Student: The target is a haemolysin-type calcium binding-related domain-containing protein from Photorhabdus.

Target sequence: MAKLSVINNIINETEDSIHIVQGEENDKLHTLKRNSELKVSVRIPWIGNQDEGHKAIRITISSYDNTIWLFQDYHRPANQDQIKYYEGEEFNYQNAINVPGRSKGGGDKTLYFKEEKGKTVFRFL

Starting minibinder: SITEFPYIFTKADAQEIINFVESRAKKKKAEEVKKLKSGKGSFEAYVFRVVDRGKLYFNALLIFKTKEGYKSRFYVKKPKAFKAFLKKVKELAQ

Here is the predicted structure of the unmutated complex.
Amino acid sequence: MAKLSVINNIINETEDSIHIVQGEENDKLHTLKRNSELKVSVRIPWIGNQDEGHKAIRITISSYDNTIWLFQDYHRPANQDQIKYYEGEEFNYQNAINVPGRSKGGGDKTLYFKEEKGKTVFRFL
Amino acid sequence: SITEFPYIFTKADAQEIINFVESRAKKKKAEEVKKLKSGKGSFEAYVFRVVDRGKLYFNALLIFKTKEGYKSRFYVKKPKAFKAFLKKVKELAQ
Repeated sequence: MAKLSVINNIINETEDSIHIVQGEENDKLHTLKRNSELKVSVRIPWIGNQDEGHKAIRITISSYDNTIWLFQDYHRPANQDQIKYYEGEEFNYQNAINVPGRSKGGGDKTLYFKEEKGKTVFRFL
Repeated sequence: SITEFPYIFTKADAQEIINFVESRAKKKKAEEVKKLKSGKGSFEAYVFRVVDRGKLYFNALLIFKTKEGYKSRFYVKKPKAFKAFLKKVKELAQ
């Protein structure tokens, strides 16, 4: 059975605003201002193919042009045990990679944004 | 549903949120149903009708200017709840 993953906290240690759009929730929006923290309850959607990109969580960092597409991979591995992302203008299921940090599927997650050498990076804590 | 952002925003930050929401609406080819501002500028509402993959819903961003700065709320409304919601938004703009 697929594991349920929920982001329950987001930490923004950057000088950018961060916008989180829940595609499965009719584009429900969460915004974090610079250097802030937000308690949330954002389920990470299961996505198993390119046609399901509409379900992805879209993350926008205000100074960046690209979108981070966040999802839990339904097929790779087959037990849905990995949360992945793709950074780009359009969703790309095939080329998504593991979210750094504690990104195994299941349970509550804290999503952490930090500026590192002039670039915003993120990971699950 | 409602998302109330638990921050006081600067004017510039509030404008950035407005720009983000409008940019998203344009990408989804959403119809701007209503754009309201109170006469003193203490309230603004941006309301969009979205048809996405055959599903109809409404998104709304409300901006409140307070003594401490700007506050914002984001709404997702299904068609059944929209008429009552819009009436409330118009009352806030008076």

Every structure here, and every gain, loss or lack of effect, is a computational estimate rather than a measurement.

What's the verdict on D13P?

Tutor: Unfavourable, with much weaker predicted binding. Asp13, in the binder's first helix, forms a salt bridge with target Arg34, and the mutant has no reliable binding pose. Proline removes the charge and lacks the backbone NH that helices use for hydrogen bonding, so either could be responsible.

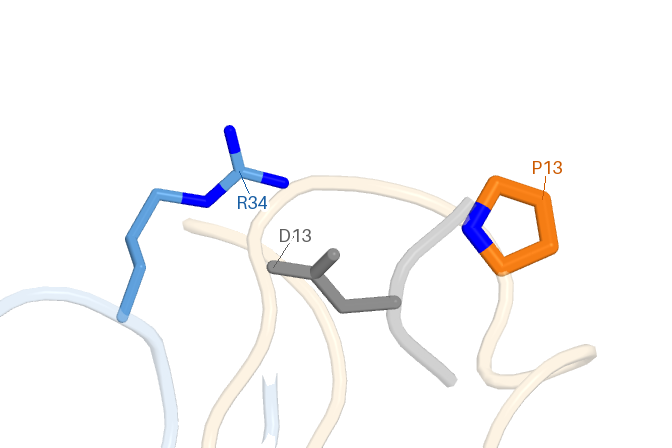
D13P beside target Arg34, with the old side chain gray, the new one orange and target residues blue. Here and below, any dashes link polar atoms that lie close in one sampled model; a bond that most other predictions lack is treated as absent in the text.

Student: How does F74L/V76T change affinity for the target?

Tutor: It is predicted to lower it sharply. On the binder's fourth strand, Phe74 rests against target Lys28 and Leu29, and Val76 against target Asn26 and Lys28. The mutant cannot be placed with confidence. Losing the ring and adding a hydroxyl may spoil this nonpolar surface, but the two effects can't be separated.

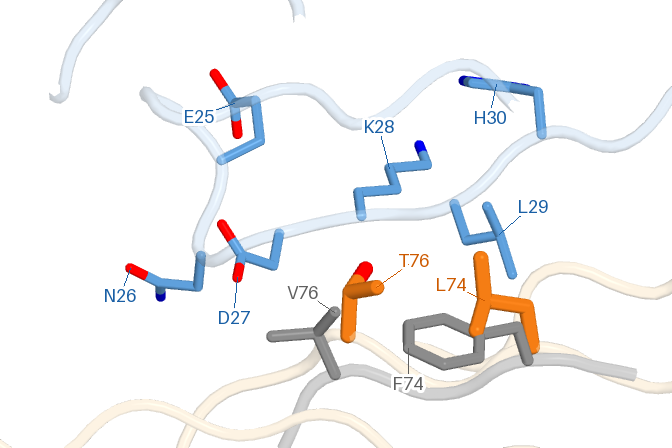
F74L/V76T with target Asn26, Lys28, Leu29 and their neighbours.

Student: Does R24M confer improved recognition of the target?

Tutor: No, predicted recognition worsens greatly, and no convincing complex emerges. Arg24, in the binder's first helix, makes a salt bridge with target Asp27 while sitting near the like-charged target Arg58. Methionine removes both attraction and repulsion. In this particular design, the attraction may count for more.

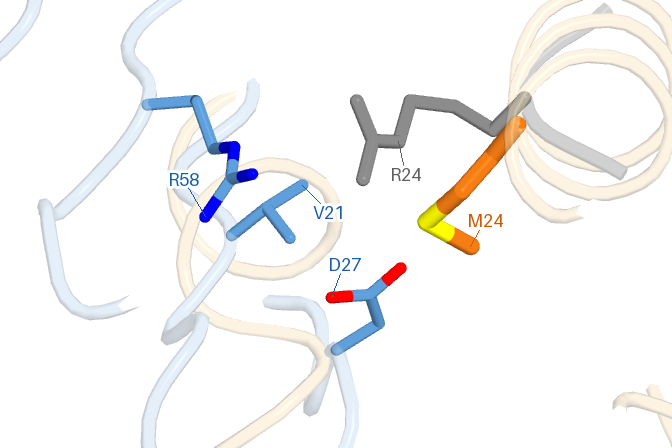
R24M with target Val21, Asp27 and Arg58.

Student: Does N59W leave binding unchanged?

Tutor: No, modelled binding goes down. Asn59, on the binder's third strand, hydrogen-bonds to the backbone of target Asn26. Tryptophan keeps that bond and also leans on target Asp27. However, binder Lys28 now lies near target Arg58, and binder Asp52 near target Asp27. Those like-charge pairings may outweigh the added packing.

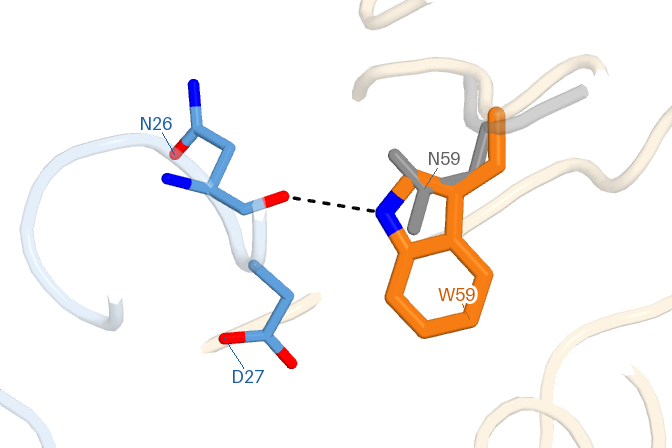
N59W with target Asn26 and Asp27.

Student: What's the verdict on Y7W/Y57H?

Tutor: Strongly unfavourable in the prediction. Tyr7, in the binder's N-terminal loop, lies against target Leu32, Lys33 and Ser36, and hydrogen-bonds to Ser36 and the Glu37 backbone. Binder Tyr57, on the third strand, touches target Asn26. The mutant's pose is uncertain. Tryptophan may be too bulky, or histidine may cover Asn26 less well.

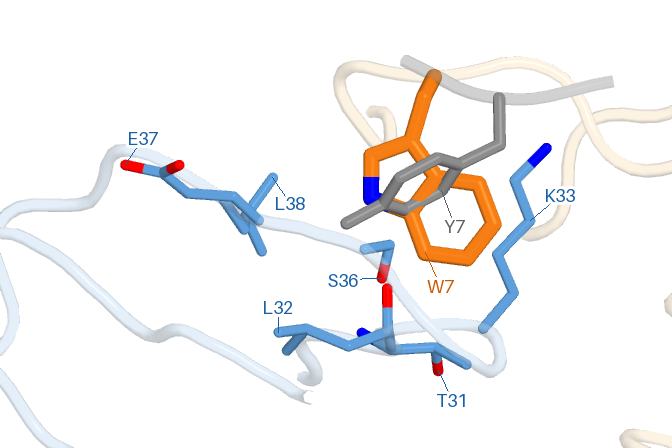
The Y7W change with target Leu32, Lys33, Ser36 and Glu37.

Student: How does Y7T change affinity?

Tutor: It probably lowers it a great deal, as the model finds no dependable pose. Threonine still has a hydroxyl, but on a short, branched side chain. It may be unable to reach target Ser36 and the nearby backbone as binder Tyr7 does.

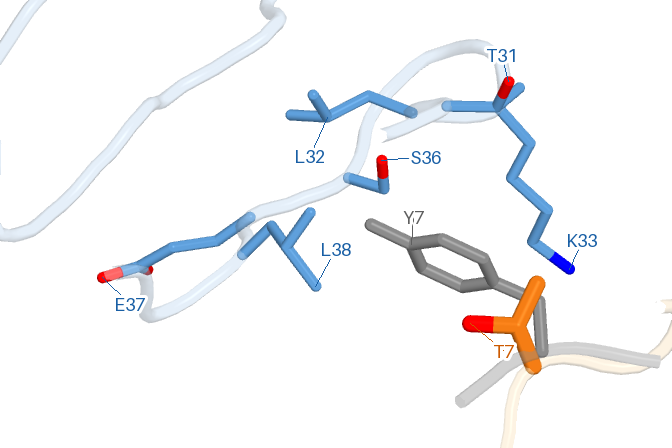
Y7T with target Leu32, Lys33, Ser36 and Glu37.

Student: Does Y7M/R24M confer improved recognition?

Tutor: No, computed recognition is far worse, without a credible complex. Methionine is a poor substitute for Tyr7's hydrogen bonding to target Ser36 and Glu37, and the salt bridge from Arg24 to target Asp27 goes too. Since R24M alone already does badly here, this says little about methionine at binder position 7.

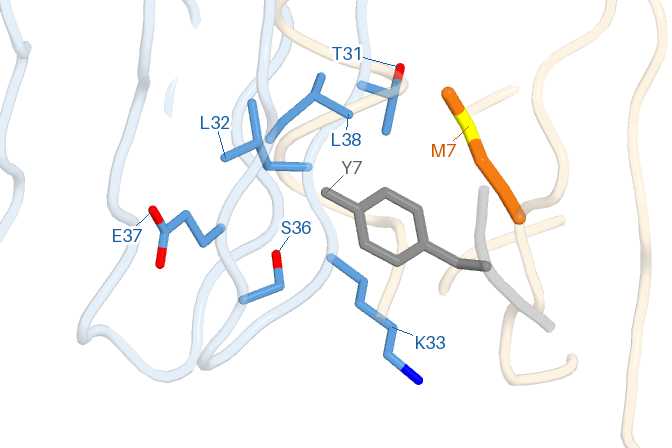
The Y7M change with target Leu32, Lys33, Ser36 and Glu37.

Student: Does K28Q leave binding unchanged?

Tutor: No, predicted binding drops steeply. The binder's Lys28, in its first helix, lies against target Asp27 and forms a salt bridge with it. With glutamine, the placement becomes unreliable. A neutral amide can hydrogen-bond but cannot offset the aspartate's charge, which suggests that a positive charge matters here.

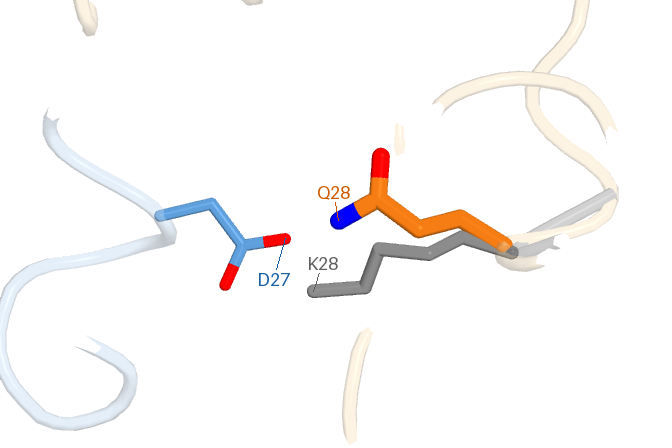
K28Q beside target Asp27.

Student: What's the verdict on Y7Q?

Tutor: Favourable: predicted binding improves, and this mutant becomes the working design. Binder Gln7 gives up tyrosine's packing but keeps a hydrogen bond to target Ser36, and bonds to the Lys33 backbone in place of Glu37's. Its flexible, amide-tipped side chain seems to suit this polar site.

Elsewhere, binder Arg24 gains contact with target Val21, while binder Thr3 lets go of target Leu29 and His30, and binder Phe5 leaves Leu29. The gain may therefore involve a rearrangement beyond position 7.

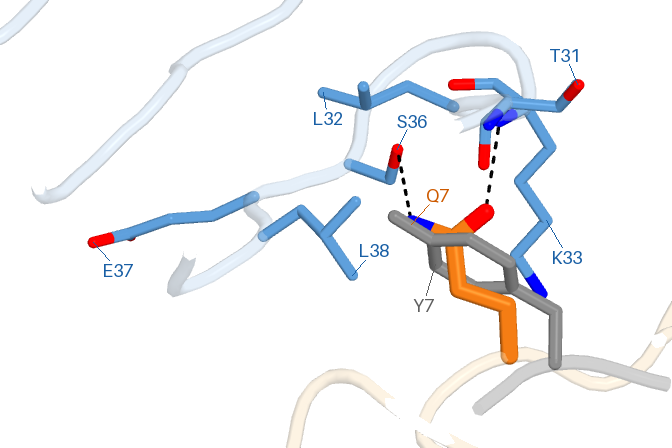
Y7Q with target Leu32, Lys33, Ser36 and Glu37.

Student: How does Y57S/N59Y change affinity?

Tutor: It is expected to fall far below that of the working design, and no pose is trustworthy. Binder Tyr57 covers target Asn26, whereas binder Asn59 now only grazes Asn26 and Asp27. Serine could leave a gap and tyrosine could crowd the neighbouring position, but neither change is tested alone.

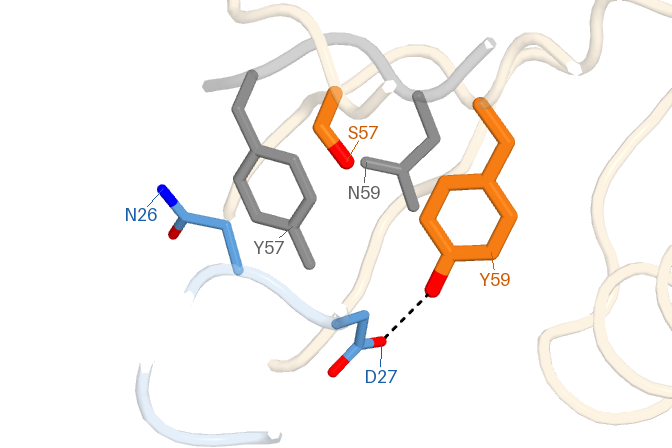
Y57S/N59Y with target Asn26 and Asp27.

Student: Does Q7S/F74Y confer improved recognition?

Tutor: No, modelled recognition worsens markedly, leaving the complex ill-defined. Serine may be too short to reproduce Gln7's hydrogen bonds with target Lys33 and Ser36, which would fit the threonine result. Tyrosine also adds a polar hydroxyl where binder Phe74 meets target Lys28 and Leu29. Either could contribute.

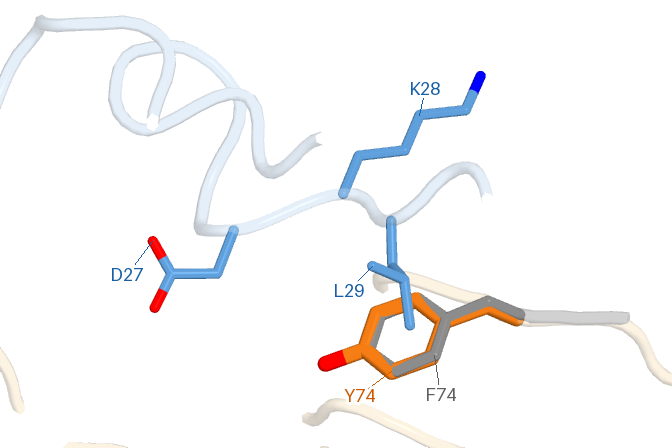
The F74Y change with target Asp27, Lys28 and Leu29.

Student: Does R53L/F74Y leave binding unchanged?

Tutor: No, computed binding goes down a long way. Leucine in the binder's loop touches target His54 as Arg53 does, and Tyr74 retains Phe74's contacts with target Lys28 and Leu29. Binder Gln7 gains a hydrogen bond to the target Thr31 backbone, while binder Lys28 stops packing against target Asp27. These small shifts don't explain so large a loss. F74Y appears in both this mutant and the previous one, but never alone.

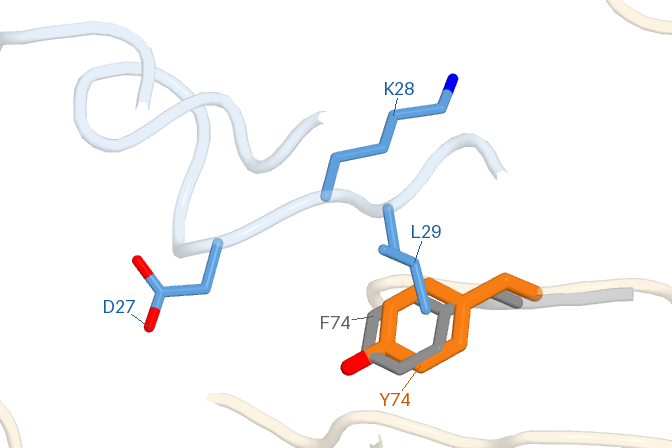
The F74Y change with target Asp27, Lys28 and Leu29.

Student: What's the verdict on R53D?

Tutor: Unfavourable, with weaker predicted binding. Binder Arg53 reaches target His54, but the short, acidic aspartate makes no lasting contact with the target. Binder Lys28 again loses its packing on target Asp27, and a new bond from Gln7 to the target Glu37 backbone doesn't compensate. Arginine's length or charge may be useful, though the leucine mutant shows that touching His54 is no guarantee.

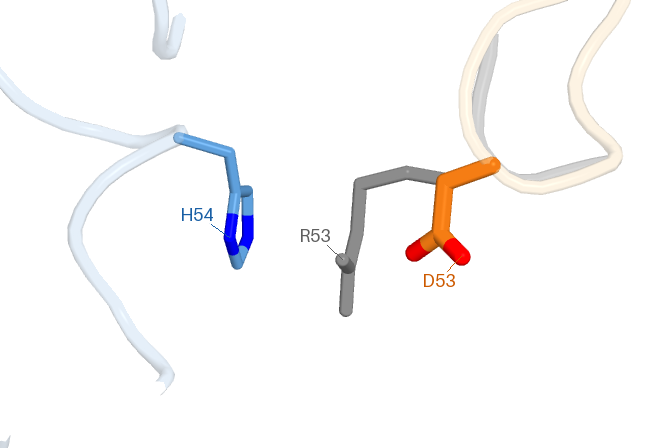
R53D beside target His54.

Student: How does R24M/K78E change affinity?

Tutor: It is predicted to raise it, so both changes join Y7Q in the working design. Binder Met24 nestles against target Val21 and Asp27, giving up arginine's salt bridge but also escaping the repulsion from target Arg58. Binder Lys28 loses its packing on Asp27 yet keeps its salt bridge. Binder position 78, in a loop, has no stable target contact as either lysine or glutamate.

R24M alone does very badly in the starting design, so context matters. Y7Q brings position 24 against Val21, which may favour a nonpolar side chain, or K78E may help indirectly through overall charge. Neither change can take sole credit.

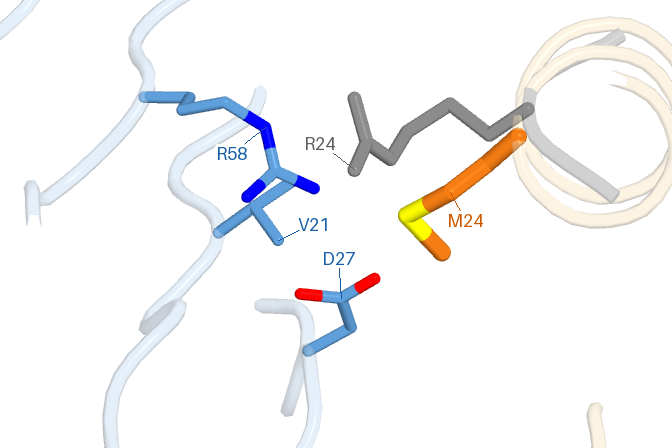
The R24M change with target Val21, Asp27 and Arg58.

Student: Does D13L/R53H confer improved recognition?

Tutor: No, predicted recognition is much poorer, and the pose is in doubt. Binder Asp13 now only brushes target Ser17 and Arg34, so a lost salt bridge is not an obvious explanation. Histidine may fall short of target His54, which Arg53 touches, or leucine may be unsuited to the polar surroundings of position 13.

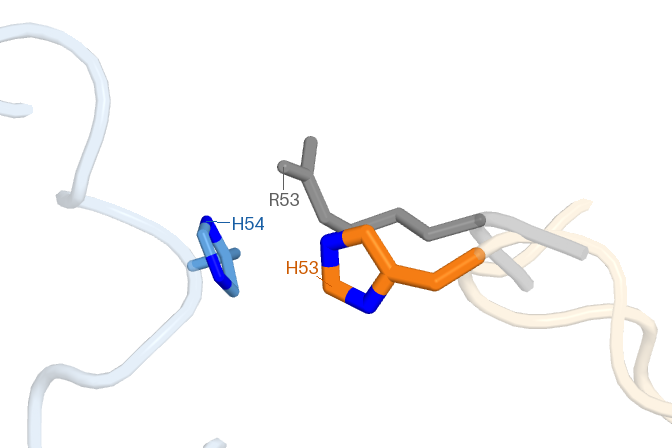
The R53H change beside target His54.

Student: Does F20W leave binding unchanged?

Tutor: No, modelled binding goes down sharply. Phe20, in the binder's first helix, sits among target His19, Val21, Leu29 and Thr60. Tryptophan keeps the others but loses Thr60. The larger ring probably fits this patch less snugly, so more hydrophobic bulk need not mean better packing.

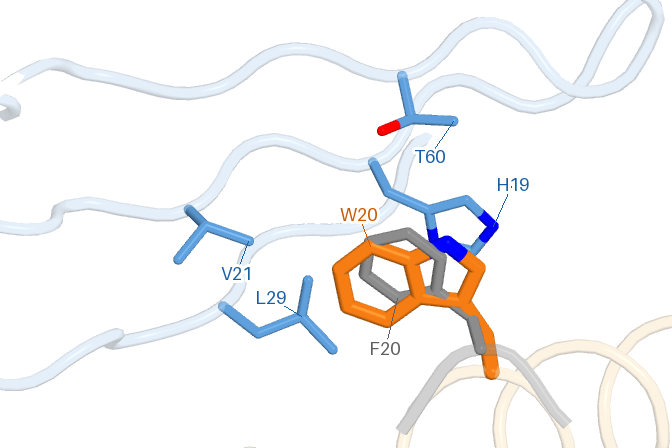
F20W with target His19, Val21, Leu29 and Thr60.

Student: What's the verdict on E16P?

Tutor: Very unfavourable for predicted binding, with no well-defined complex. Binder Glu16 hydrogen-bonds to target His19, which proline's side chain cannot do. Proline may also distort the helix that presents Ile17 and Phe20 to the target, so the loss can't be pinned on that bond alone.

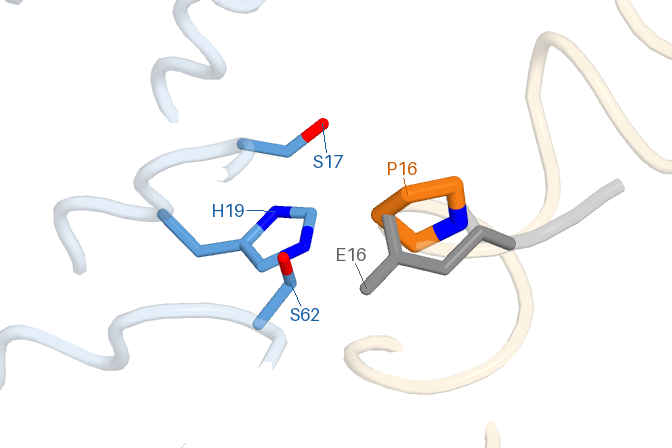
E16P with target Ser17, His19 and Ser62.

Student: How does F5Y change affinity?

Tutor: It probably leaves it about the same, and the working design keeps Phe5. This residue in the binder's N-terminal loop now rests on target Lys39, whereas tyrosine finds no consistent partner. That contact seems to contribute little.

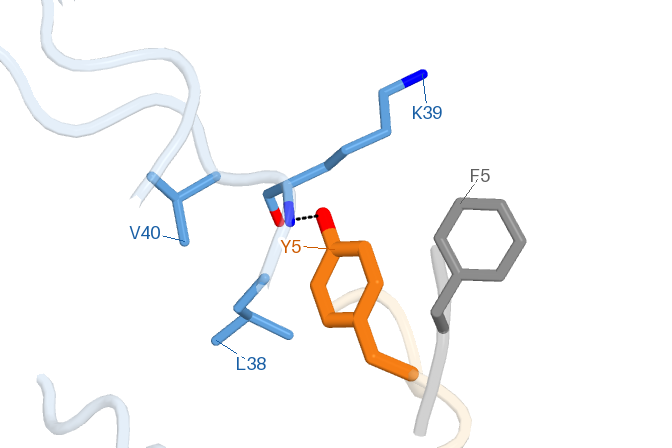
F5Y with target Leu38, Lys39 and Val40.

Student: Does S1L/T3E confer improved recognition?

Tutor: No, computed recognition worsens greatly, and the binder has no secure placement. Binder Ser1 touches and hydrogen-bonds to target Lys28, while binder Thr3 only skims target Leu38 and Lys39. Leucine removes the hydroxyl and glutamate adds a charge. Either might unsettle the N-terminal loop.

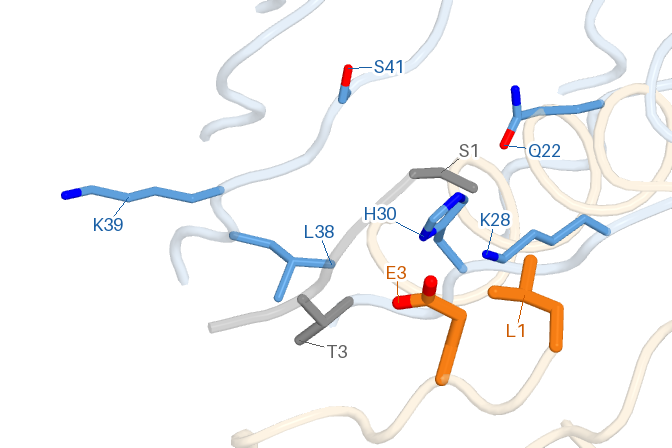
S1L/T3E with target Lys28, Leu38, Lys39 and other nearby residues.

Student: Which design comes out best overall?

Tutor: The one carrying Y7Q/R24M/K78E. It is predicted to bind far better than the starting design, with a confidently modelled interface.

Final sequence: SITEFPQIFTKADAQEIINFVESMAKKKKAEEVKKLKSGKGSFEAYVFRVVDRGKLYFNALLIFKTKEGYKSRFYVKEPKAFKAFLKKVKELAQ

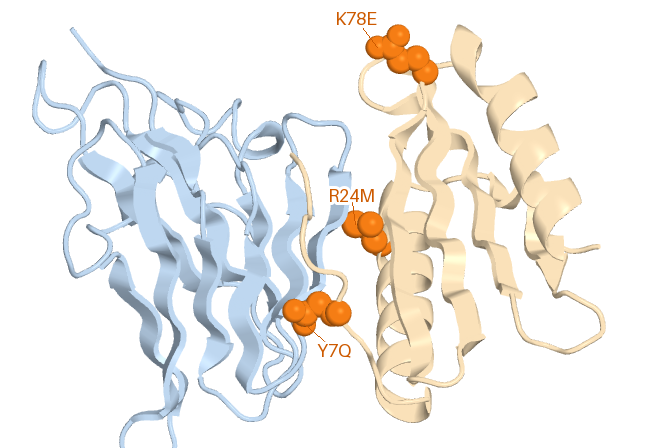
The whole final complex, with the target pale blue, the binder pale orange and the side chains that differ from the start as orange spheres.

Student: What does this target want from a binder?

Tutor: The predictions favour a closely fitted helix face, with phenylalanine at binder position 20 against target His19, Val21, Leu29 and Thr60. Alongside it, binder Glu16 bonds to His19, Ile17 meets target Thr31, and a positive residue at 28 pairs with target Asp27. Methionine at 24 is favoured only in the company of Gln7 and Glu78.

In the binder's N-terminal loop, they favour glutamine at 7, long and polar enough to reach target Ser36 and the Lys33 and Glu37 backbone. Binder Ile8 and Phe9 also engage Lys33, while position 5 accepts either phenylalanine or tyrosine.

Around target Asn26, Lys28 and Leu29, they favour keeping the binder's polar Ser1 and Lys55 and the packing of Tyr57, Phe74 and Val76, although that rests on contacts and paired changes. Binder Arg53 is preferred beside target His54.

They argue against proline at binder positions 13 and 16, tryptophan at 20 or 59, threonine at 7, neutral glutamine at 28 and aspartate at 53.